# Fitting an antibody to a charged helix on a DUF5615 protein

Arginine and lysine pose a double problem for a binder: each carries a positive charge at the end of a long, flexible hydrocarbon stem. The site here, on a DUF5615 domain-containing protein from Picrophilus torridus, displayed both along a helix flanked by loops and a strand.

The target: MKSSIYRKRYILIKGNVDYRHLSGYGVKVKFNDNNYTIVLANQFNKDLIIRLLRKSGHDVIYVSGTIKKCKKIMSLQSKFA

The starting antibody Fv: VH: QVQLVQSGAELKKPGASVKLSCKASGYTFTDRAISWVKQATGQGLEWIGEIYPKLGDTYYNEKFKGRATLTADKSTSTAYMELRSLRSEDSAVYFCARDALRLGLGIWGTGTTVTVSS VL: DIQMTQSPSSLSASVGDRVTITCKASDHIGSYLAWYQQKPGQAPRLLISGSSTLQTGVPSRFSGSGTGKDYTLTISSLQPEDFATYYCQQFHGLSDTFGGGTKVEIK

Modelled complex:
Amino acid sequence: MKSSIYRKRYILIKGNVDYRHLSGYGVKVKFNDNNYTIVLANQFNKDLIIRLLRKSGHDVIYVSGTIKKCKKIMSLQSKFA
Amino acid sequence: QVQLVQSGAELKKPGASVKLSCKASGYTFTDRAISWVKQATGQGLEWIGEIYPKLGDTYYNEKFKGRATLTADKSTSTAYMELRSLRSEDSAVYFCARDALRLGLGIWGTGTTVTVSS
Amino acid sequence: DIQMTQSPSSLSASVGDRVTITCKASDHIGSYLAWYQQKPGQAPRLLISGSSTLQTGVPSRFSGSGTGKDYTLTISSLQPEDFATYYCQQFHGLSDTFGGGTKVEIK
């Protein structure tokens, strides 16, 4: 039985993200506005992507297997900001 | 002002465990990772690992994986490092440090001396 | 793991000298590199982040450069207060690695 199916990991970040250091890691932008960014990673590279984002000074707010949960959290952040 | 206040010196026997604390103040505790760094007397710096309190995720140096445990208490703005199965080579100063807004460890505690003697 | 080879391990220099310290990574680290100064009995002090970004309060005689695997810390005119040990640190992988350190002695 094959167990190598990629599981999606969406990463919610406050603000804009400089992707120049991340382009070689297969990161895809799924949402971006002036206040928040959501990027798509997978279960294999998620930890490296998060570490690189944090080391570059980015504020990782939430991580989820679905973009819907990230958008819900983003909405709650904006409403109370 | 940003500060990291570390717990006091520890004297332990081989085989024991130690749990060191690092209390943060002057910033939002959940906004930055806390790293732990070892320095034995007269030796260089060795990264143990880091914890990001917002999500609780941890990353470890393989040398310490299985013996070190990093935790954080958001309600007290305190990070902890527990080191189990102590050996004489664990005698060192242990620093906690906070990530800068850019790459690097910008804010350091003053260190906690751990002495492991038989 | 990405290993960091720092050289020299020690040096002696006169006030006013230009001092150069190098770190070589075993793999590309994409400028995910920092430089620290440590004086005896003290915690390290961050000097330079992102291989070349000078931290607030650090004298302009300190500079960093490098790309890929090869990184350099330069002190353009050594001062008596620059007696210390200097470390590089990489942040590119899932774990960090420090260089072995360079002890700078002032004559």
């Amino acid at each position: 039985m094959k167990s190598s199916i990629y599981r999606k990991r969406y990463i919610l970040i406050k603000g804009n993200v400089d992707y120049r250091h991340l382009s070689g890691y297969g990161v895809k932008v799924k949402f971006n506005d002036n206040n928040y960014t959501i990027v798509l990673a997978n279960q294999f590279n998620k930890d490296l992507i998060i570490r690189l984002l944090r080391k570059s000074g980015h504020d990782v707010i939430y991580v989820s297997g679905t973009i819907k949960k990230c958008k819900k959290i983003m909405s709650l952040q904006s409403k109370f900001a | 002002q940003v500060q990291l206040v570390q717990s006091g010196a520890e004297l332990k026997k081989p085989g024991a465990s130690v749990k060191l604390s690092c209390k943060a103040s002057g910033y939002t505790f959940t906004d930055r990772a806390i790293s732990w760094v070892k320095q034995a007397t007269g030796q260089g710096l060795e990264w143990i690992g880091e914890i990001y309190p917002k999500l609780g995720d941890t990353y470890y140096n393989e040398k310490f994986k299985g013996r070190a445990t990093l935790t954080a208490d958001k309600s007290t703005s305190t990070a902890y490092m527990e080191l189990r199965s102590l050996r004489s080579e664990d005698s060192a100063v242990y620093f906690c440090a906070r990530d800068a807004l850019r790459l690097g460890l910008g804010i350091w505690g003053t260190g906690t001396t751990v002495t492991v003697s038989s | 793991d990405i290993q960091m080879t720092q050289s020299p391990s020690s040096l002696s220099a006169s006030v006013g000298d230009r001092v150069t310290i190098t770190c070589k990574a075993s793999d590309h680290i994409g400028s995910y590199l920092a430089w620290y100064q440590q004086k005896p009995g003290q915690a390290p002090r961050l000097l330079i982040s992102g291989s070349s970004t000078l931290q607030t309060g650090v004298p302009s005689r300190f500079s960093g450069s490098g790309t890929g695997k090869d990184y350099t810390l330069t002190i353009s005119s050594l001062q008596p207060e620059d007696f210390a040990t200097y470390y590089c640190q990489q942040f590119h992988g899932l774990s960090d690695t420090f260089g072995g350190g360079t002890k700078v002695e002032i004559k």

All structures and binding outcomes here were predicted, and none was measured. H: and L: mark the antibody's heavy and light chains, each numbered sequentially, while unprefixed residues belong to the target. Each step was built on and compared with the template, the best design so far.

## Step 1: H:Glu50Gln/H:Asp57Tyr/L:Leu94Trp

Two acids in CDR-H2 were neutralized and a leucine in CDR-L3 was enlarged. H:Glu50 had formed salt bridges with Arg51 and Lys55, and H:Asp57 with Arg54. L:Leu94 had packed against Asp47 and Leu48, its backbone hydrogen-bonded to Arg51.

The variant was far less likely to bind, by the model, and had no reliable pose. Lost charge pairing was a plausible cause, though the tryptophan's bulk may have contributed.

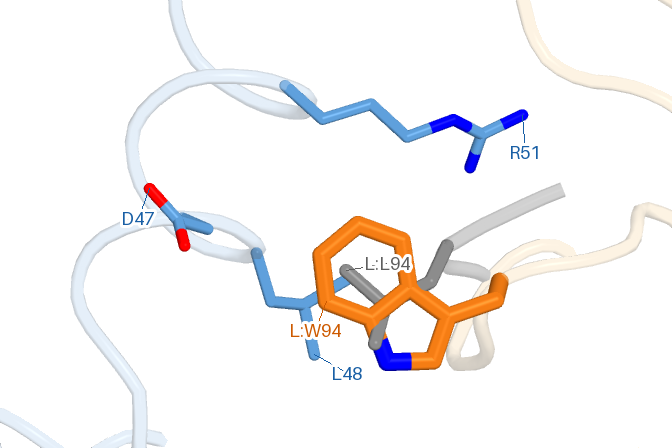
L:Leu94Trp beside Asp47, Leu48 and Arg51, with the old side chain gray, the new one orange and target residues blue. In every panel, a dashed line is a polar contact in that particular model; a bond that most other predictions lack is treated as absent in the text.

## Step 2: H:Tyr52Arg/L:Gly30Thr/L:Phe91Gly

H:Tyr52, which lay against Arg54, became arginine. L:Gly30, which grazed His21, became threonine, and L:Phe91, which rested on Lys55, became glycine.

A weaker binder was expected, and the starting design remained the template. The model could not place this variant confidently. Arginine may have repelled Arg54, or glycine may have left the stem of Lys55 uncovered.

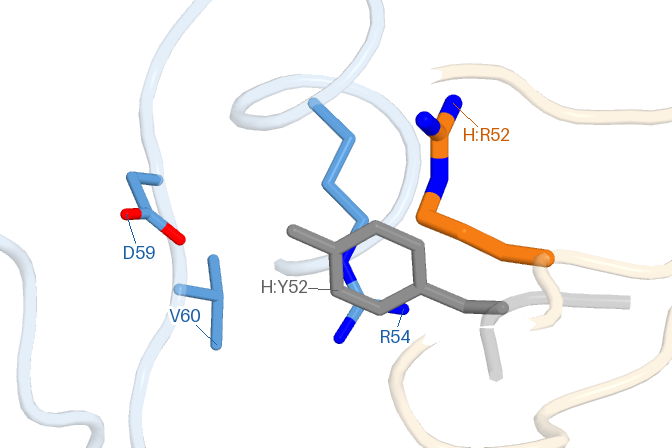
H:Tyr52Arg near Arg54, Asp59 and Val60.

## Step 3: H:Tyr52Ala/L:Phe91Tyr

The same two aromatics changed differently: the ring against Arg54 was cut back to a methyl group, and the ring against Lys55 gained a hydroxyl.

By the model, this design was more likely to bind, and it became the template. H:Ala52 still packed against Arg54 and L:Tyr91 against Lys55. The contacts did not explain the gain, but they suggested that H:52 needed no ring.

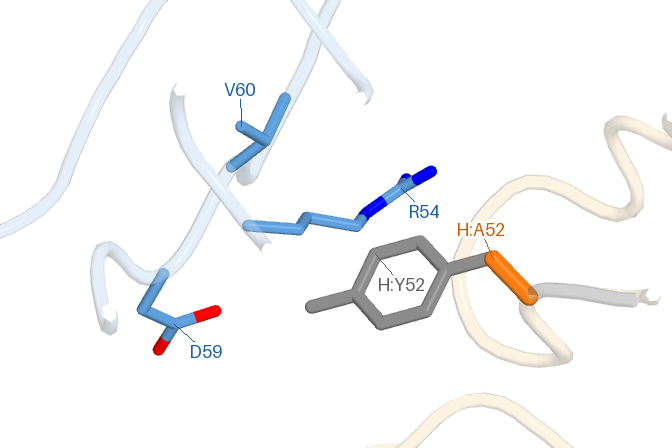
H:Tyr52Ala near Arg54, Asp59 and Val60.

## Step 4: H:Ala33Gln

H:Ala33, in CDR-H1, had made no consistent contact with the target before it was lengthened to glutamine.

The result was expected to be a stronger binder, so the substitution was carried forward. H:Gln33 reached Arg54 and packed against it. As the only change, it earned the credit, probably because a longer, neutral, polar side chain could cover the arginine without repelling it.

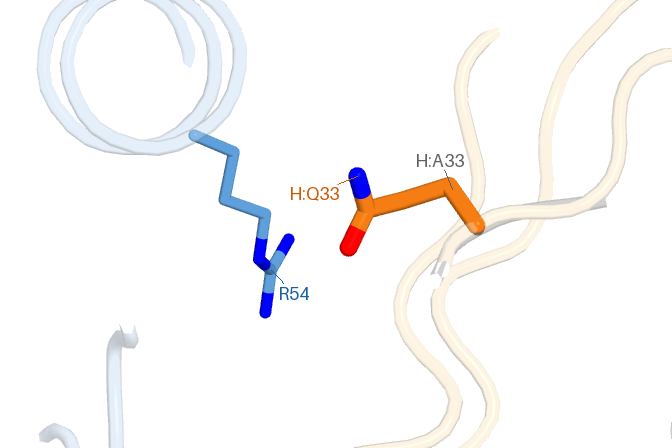
H:Ala33Gln beside Arg54.

## Step 5: L:Asp96Trp

Tryptophan replaced L:Asp96, the CDR-L3 residue that formed a salt bridge with Arg51.

This one substitution left the design far less likely to bind, by the model, with no dependable pose. It was rejected. Tryptophan can stack on arginine, but here it apparently could not stand in for a compact carboxylate, whether because of charge or size.

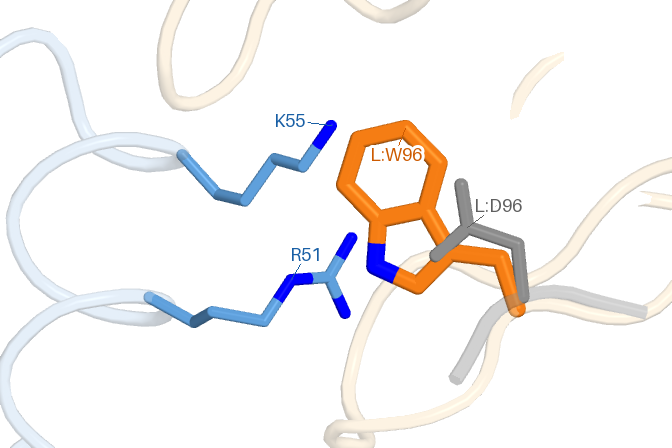
L:Asp96Trp near Arg51 and Lys55, with the variant laid onto the earlier design's pose.

## Step 6: H:Arg102Trp/L:Tyr91Glu/L:His92Tyr

H:Arg102 in CDR-H3, packed against Ser56 and Gly57, became tryptophan. In CDR-L3, glutamate replaced L:Tyr91 on Lys55, and tyrosine replaced L:His92, which hydrogen-bonded to Tyr25.

The prediction was for a much weaker binder, and the template stood. No trustworthy pose emerged. Together with step 2, this hinted that Lys55 was best covered by a ring at L:91, although neither step isolated that position.

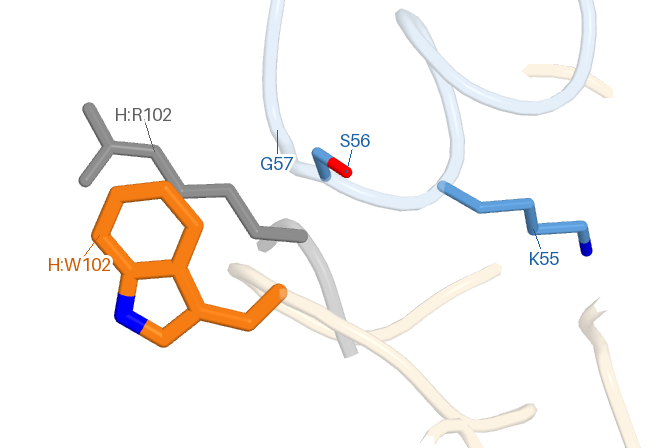
H:Arg102Trp near Lys55, Ser56 and Gly57, with the variant laid onto the earlier design's pose.

## Step 7: H:Leu103Gly/L:Tyr32Phe/L:His92Tyr

H:Leu103, which by now had no steady contact, became glycine. L:Tyr32 in CDR-L1 lost its hydroxyl; it had packed against His21, Leu52 and Lys55 and hydrogen-bonded to Ser56. L:His92, the partner of Tyr25, again became tyrosine.

This combination was far more likely to bind, by the model, and all three substitutions entered the template.

L:Phe32 kept the packing without the Ser56 bond, L:Tyr92 kept the Tyr25 bond while also reaching Leu52, and H:Gly103 brushed Lys55. Elsewhere, H:Leu55 gained contact with Tyr62, while H:Ala52 and H:Arg102 loosened their hold. Two rings around Leu52 may have buried that hydrophobic side chain better, but no substitution could be credited alone.

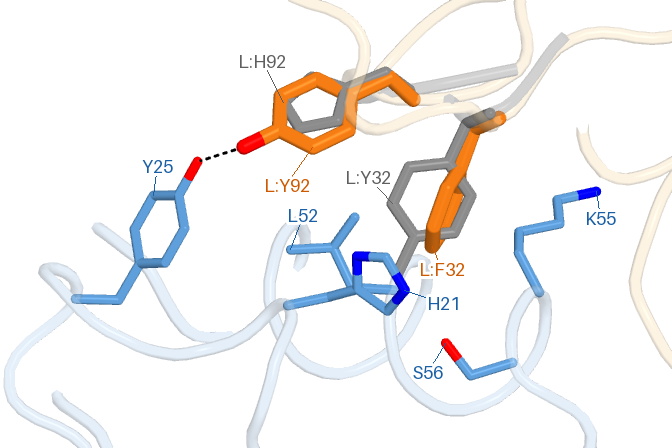
L:Tyr32Phe/L:His92Tyr among His21, Tyr25, Leu52, Lys55 and Ser56.

## Step 8: H:Lys54Ile/H:Leu55Ala/H:Arg102Tyr

Isoleucine replaced H:Lys54, the salt-bridge partner of Asp59. Alanine replaced H:Leu55, which lay on Ile61 and Tyr62 in the target's strand, and tyrosine replaced H:Arg102, now only skimming Lys55, Ser56 and Gly57.

The variant was expected to be a weaker binder and was set aside. H:Ile54 packed against Ile61 and H:Tyr102 against Ser56 and Gly57, but H:Ala55 only grazed Arg54 and Ile61. The new packing apparently did not repay the lost salt bridge and leucine contacts.

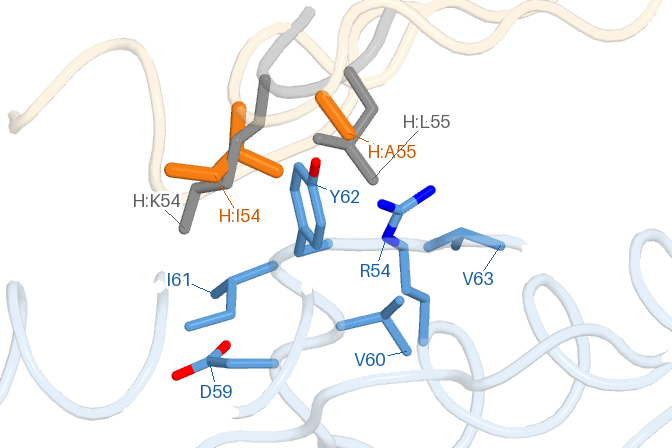
H:Leu55Ala/H:Lys54Ile near Arg54, Asp59, Ile61 and Tyr62.

## Step 9: H:Leu55Met/H:Arg102Gly/L:Ser31Gly

The leucine on Ile61 and Tyr62 became methionine. Glycine replaced both the lightly engaged H:Arg102 and L:Ser31, which had no steady contact.

Binding became less likely, by the model, and the template was retained. H:Met55 spread across Val60 through Val63, while the glycines left contacts at their positions much as before. The contacts gave no clear reason for the decline, though added loop flexibility may have carried a cost.

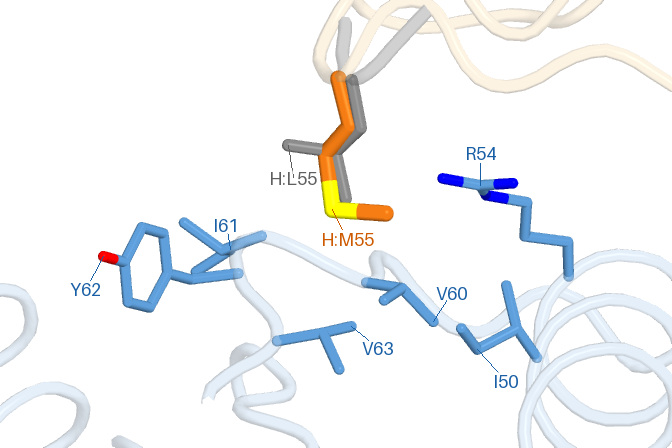
H:Leu55Met beside Val60, Ile61, Tyr62 and Val63.

## Step 10: H:Ala52Ser/H:Tyr59Glu/H:Asp99Arg

H:Ala52, in slight contact with Arg54, became serine. H:Tyr59, which covered Asp47 and Arg51, became glutamate. H:Asp99, the CDR-H3 salt-bridge partner of Lys55, became arginine.

A far weaker binder was expected, and nothing was kept. H:Ser52 still grazed Arg54, H:Glu59 had no steady contact, and H:Arg99 packed against Gly57 and the like-charged Lys55. The pose shifted: H:Asp31 paired with Lys14, but H:Glu50 lost both its salt bridges. The charge reversal at H:99 plausibly helped displace the antibody.

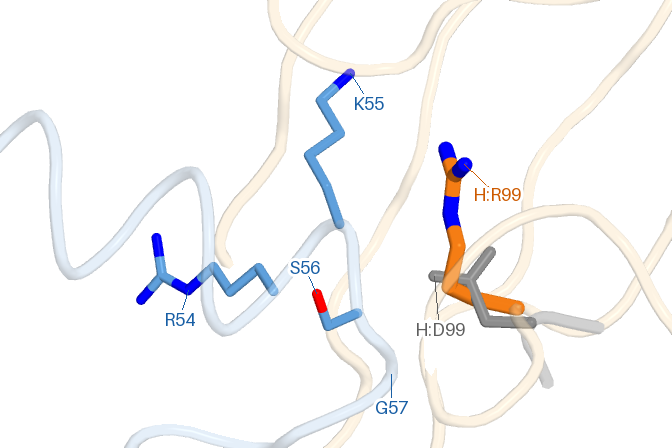
H:Asp99Arg near Arg54, Lys55, Ser56 and Gly57, with the old binder laid onto the new pose.

## Step 11: H:Leu55Met/H:Tyr59Asn

Methionine again replaced the leucine on Ile61 and Tyr62, while asparagine replaced the tyrosine over Asp47 and Arg51.

The pair was much less likely to bind, by the model, and was dropped. H:Met55 again spanned Val60 through Val63, and new backbone hydrogen bonds reached Arg51, Lys55 and Gly57. H:Asn59, however, made only glancing contact with Arg51. Losing the broad ring seemed the likelier cause, though the methionine was never tested alone.

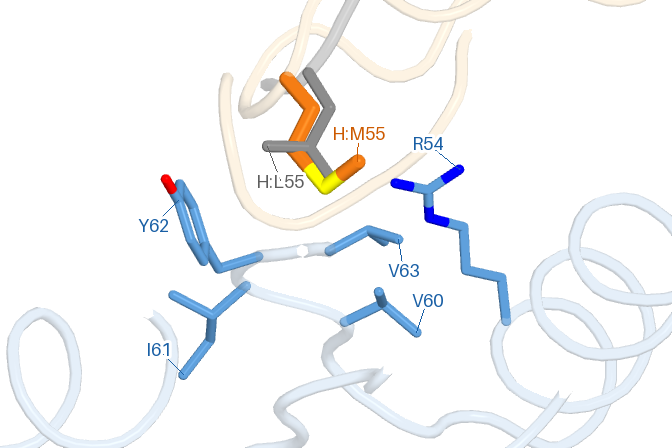
H:Leu55Met near Arg54 and Val60 through Val63.

## Step 12: H:Leu101Tyr/L:Phe32Ile

H:Leu101, packed against Gly57, became tyrosine. L:Phe32, nestled among His21, Leu52 and Lys55, became isoleucine.

This design was expected to be a weaker binder than the template, which stayed. H:Tyr101 made a backbone-to-backbone hydrogen bond with Gly57, while L:Ile32 retained only a slight touch on Leu52. A short, branched side chain probably could not span the surface that a flat ring had covered.

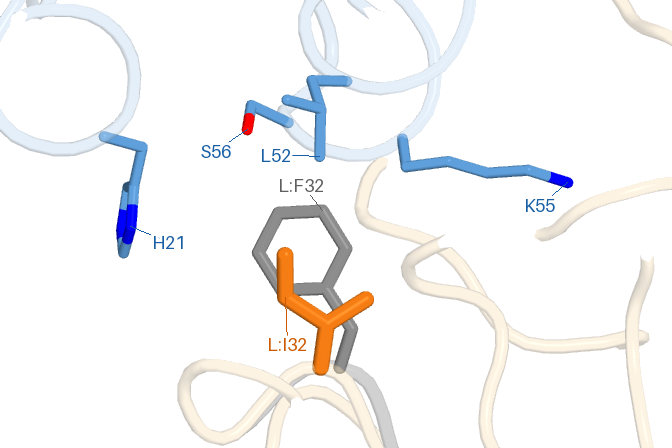
L:Phe32Ile near His21, Leu52, Lys55 and Ser56.

## Step 13: H:Tyr59Arg/L:Asp96Gln

Two neighbors of Arg51 changed together. H:Tyr59, packed against it and Asp47, became arginine, and L:Asp96, which paired with its charge, became glutamine.

By the model, binding was far less likely, so both were discarded. The pose was too uncertain to interpret. Removing a negative charge and adding a positive one probably made the surface unwelcoming to Arg51.

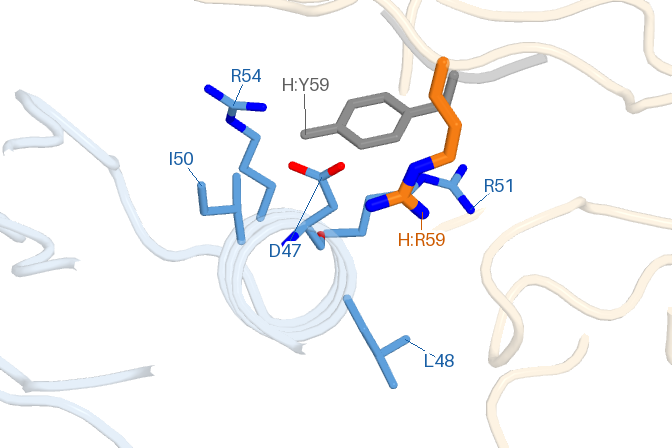
H:Tyr59Arg near Asp47, Arg51 and Arg54, with the variant laid onto the earlier design's pose.

## Step 14: H:Asp57Gln/L:Gly93Ile

Glutamine replaced H:Asp57, the salt-bridge partner of Arg54. Isoleucine replaced L:Gly93, whose backbone hydrogen-bonded to Arg51.

The variant was expected to be a much weaker binder and was not adopted. It had no convincing pose. Arg54 may have needed its acid, or isoleucine may have distorted a backbone shape that glycine allowed.

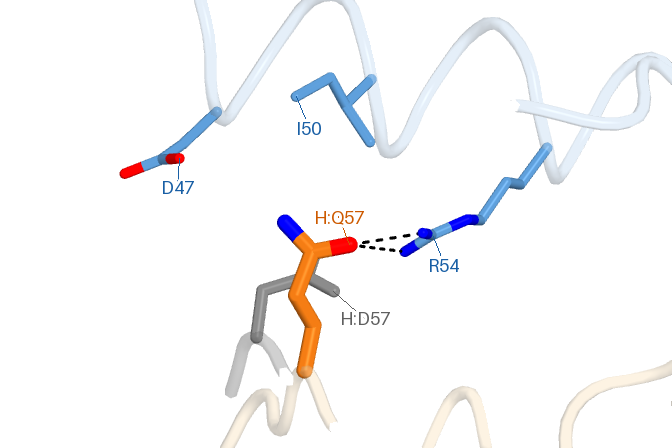
H:Asp57Gln near Asp47, Ile50 and Arg54.

## Step 15: H:Gln33Glu/H:Leu55Phe

H:Gln33, resting against Arg54, took on a negative charge, and the leucine on Ile61 and Tyr62 became phenylalanine.

The model rated this design less likely to bind, leaving the template unchanged. H:Glu33 kept its packing and added a salt bridge to Arg54, and H:Lys54 gained a hydrogen bond to the Val60 backbone. H:Phe55 packed against Val60 and Ile61 but lost Tyr62. That loss may have mattered, or a second acid at Arg54 may not have repaid the cost of shedding water.

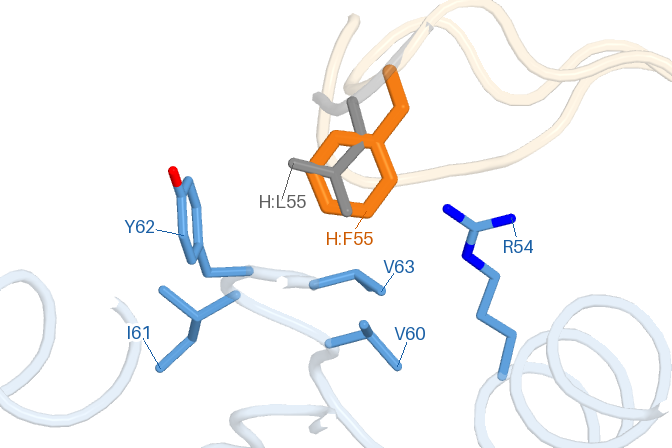
H:Leu55Phe near Val60, Ile61 and Tyr62.

## Step 16: H:Arg102Glu

Glutamate reversed the charge of H:Arg102, which only skimmed Lys55, Ser56 and Gly57.

The expectation was a weaker binder, and the arginine stayed. H:Glu102 brushed Lys55 and Gly57 without forming a salt bridge. These faint contacts did not explain the result, but an extra acid near a basic target evidently did not guarantee a predicted gain.

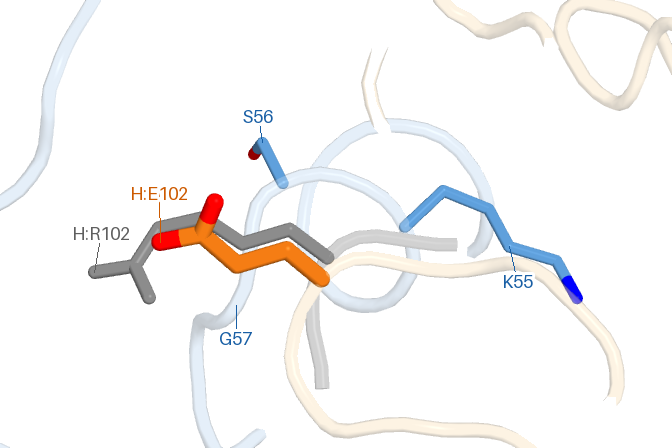
H:Arg102Glu near Lys55, Ser56 and Gly57.

## What this target wants from a binder

The best design was the template from step 7, carrying H:Ala33Gln/H:Tyr52Ala/H:Leu103Gly/L:Tyr32Phe/L:Phe91Tyr/L:His92Tyr. It had a confidently modelled interface and was expected to be a far stronger binder than the start.

Its sequence: VH: QVQLVQSGAELKKPGASVKLSCKASGYTFTDRQISWVKQATGQGLEWIGEIAPKLGDTYYNEKFKGRATLTADKSTSTAYMELRSLRSEDSAVYFCARDALRGGLGIWGTGTTVTVSS VL: DIQMTQSPSSLSASVGDRVTITCKASDHIGSFLAWYQQKPGQAPRLLISGSSTLQTGVPSRFSGSGTGKDYTLTISSLQPEDFATYYCQQYYGLSDTFGGGTKVEIK

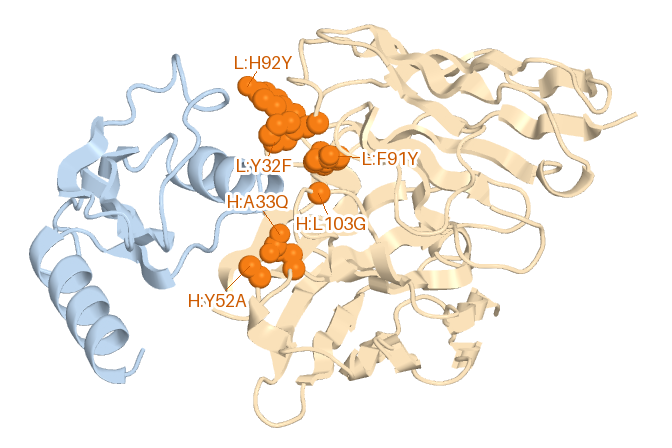
The final complex, with the target pale blue, the binder pale orange and side chains that differ from the start as orange spheres.

The predictions favored acids placed to pair with the helix's charges: H:Glu50 with Arg51 and Lys55, H:Asp57 with Arg54, H:Asp99 with Lys55, and L:Asp96 with Arg51. H:Lys54 supplied the opposite charge for Asp59.

Around those pairs, they favored rings: H:Tyr59 over Asp47 and Arg51, L:Tyr91 on Lys55, and L:Phe32 and L:Tyr92 around Leu52. Neutral H:Gln33 covered Arg54, L:Gly93 offered its backbone to Arg51, and small residues sufficed at H:52 and H:103. Leucines lined the edges, with H:Leu55 on Ile61 and Tyr62, H:Leu101 on Gly57, and L:Leu94 on Asp47 and Leu48.

The predictions disfavored removing the paired acids, adding positive charge beside the helix, and replacing the rings at H:59, L:32 or L:91 with nonaromatic residues. Most of that evidence came from combined substitutions, with only H:33, H:102 and L:96 tested alone. Neither extra acids nor broader contact at H:55 made up a winning design in the model.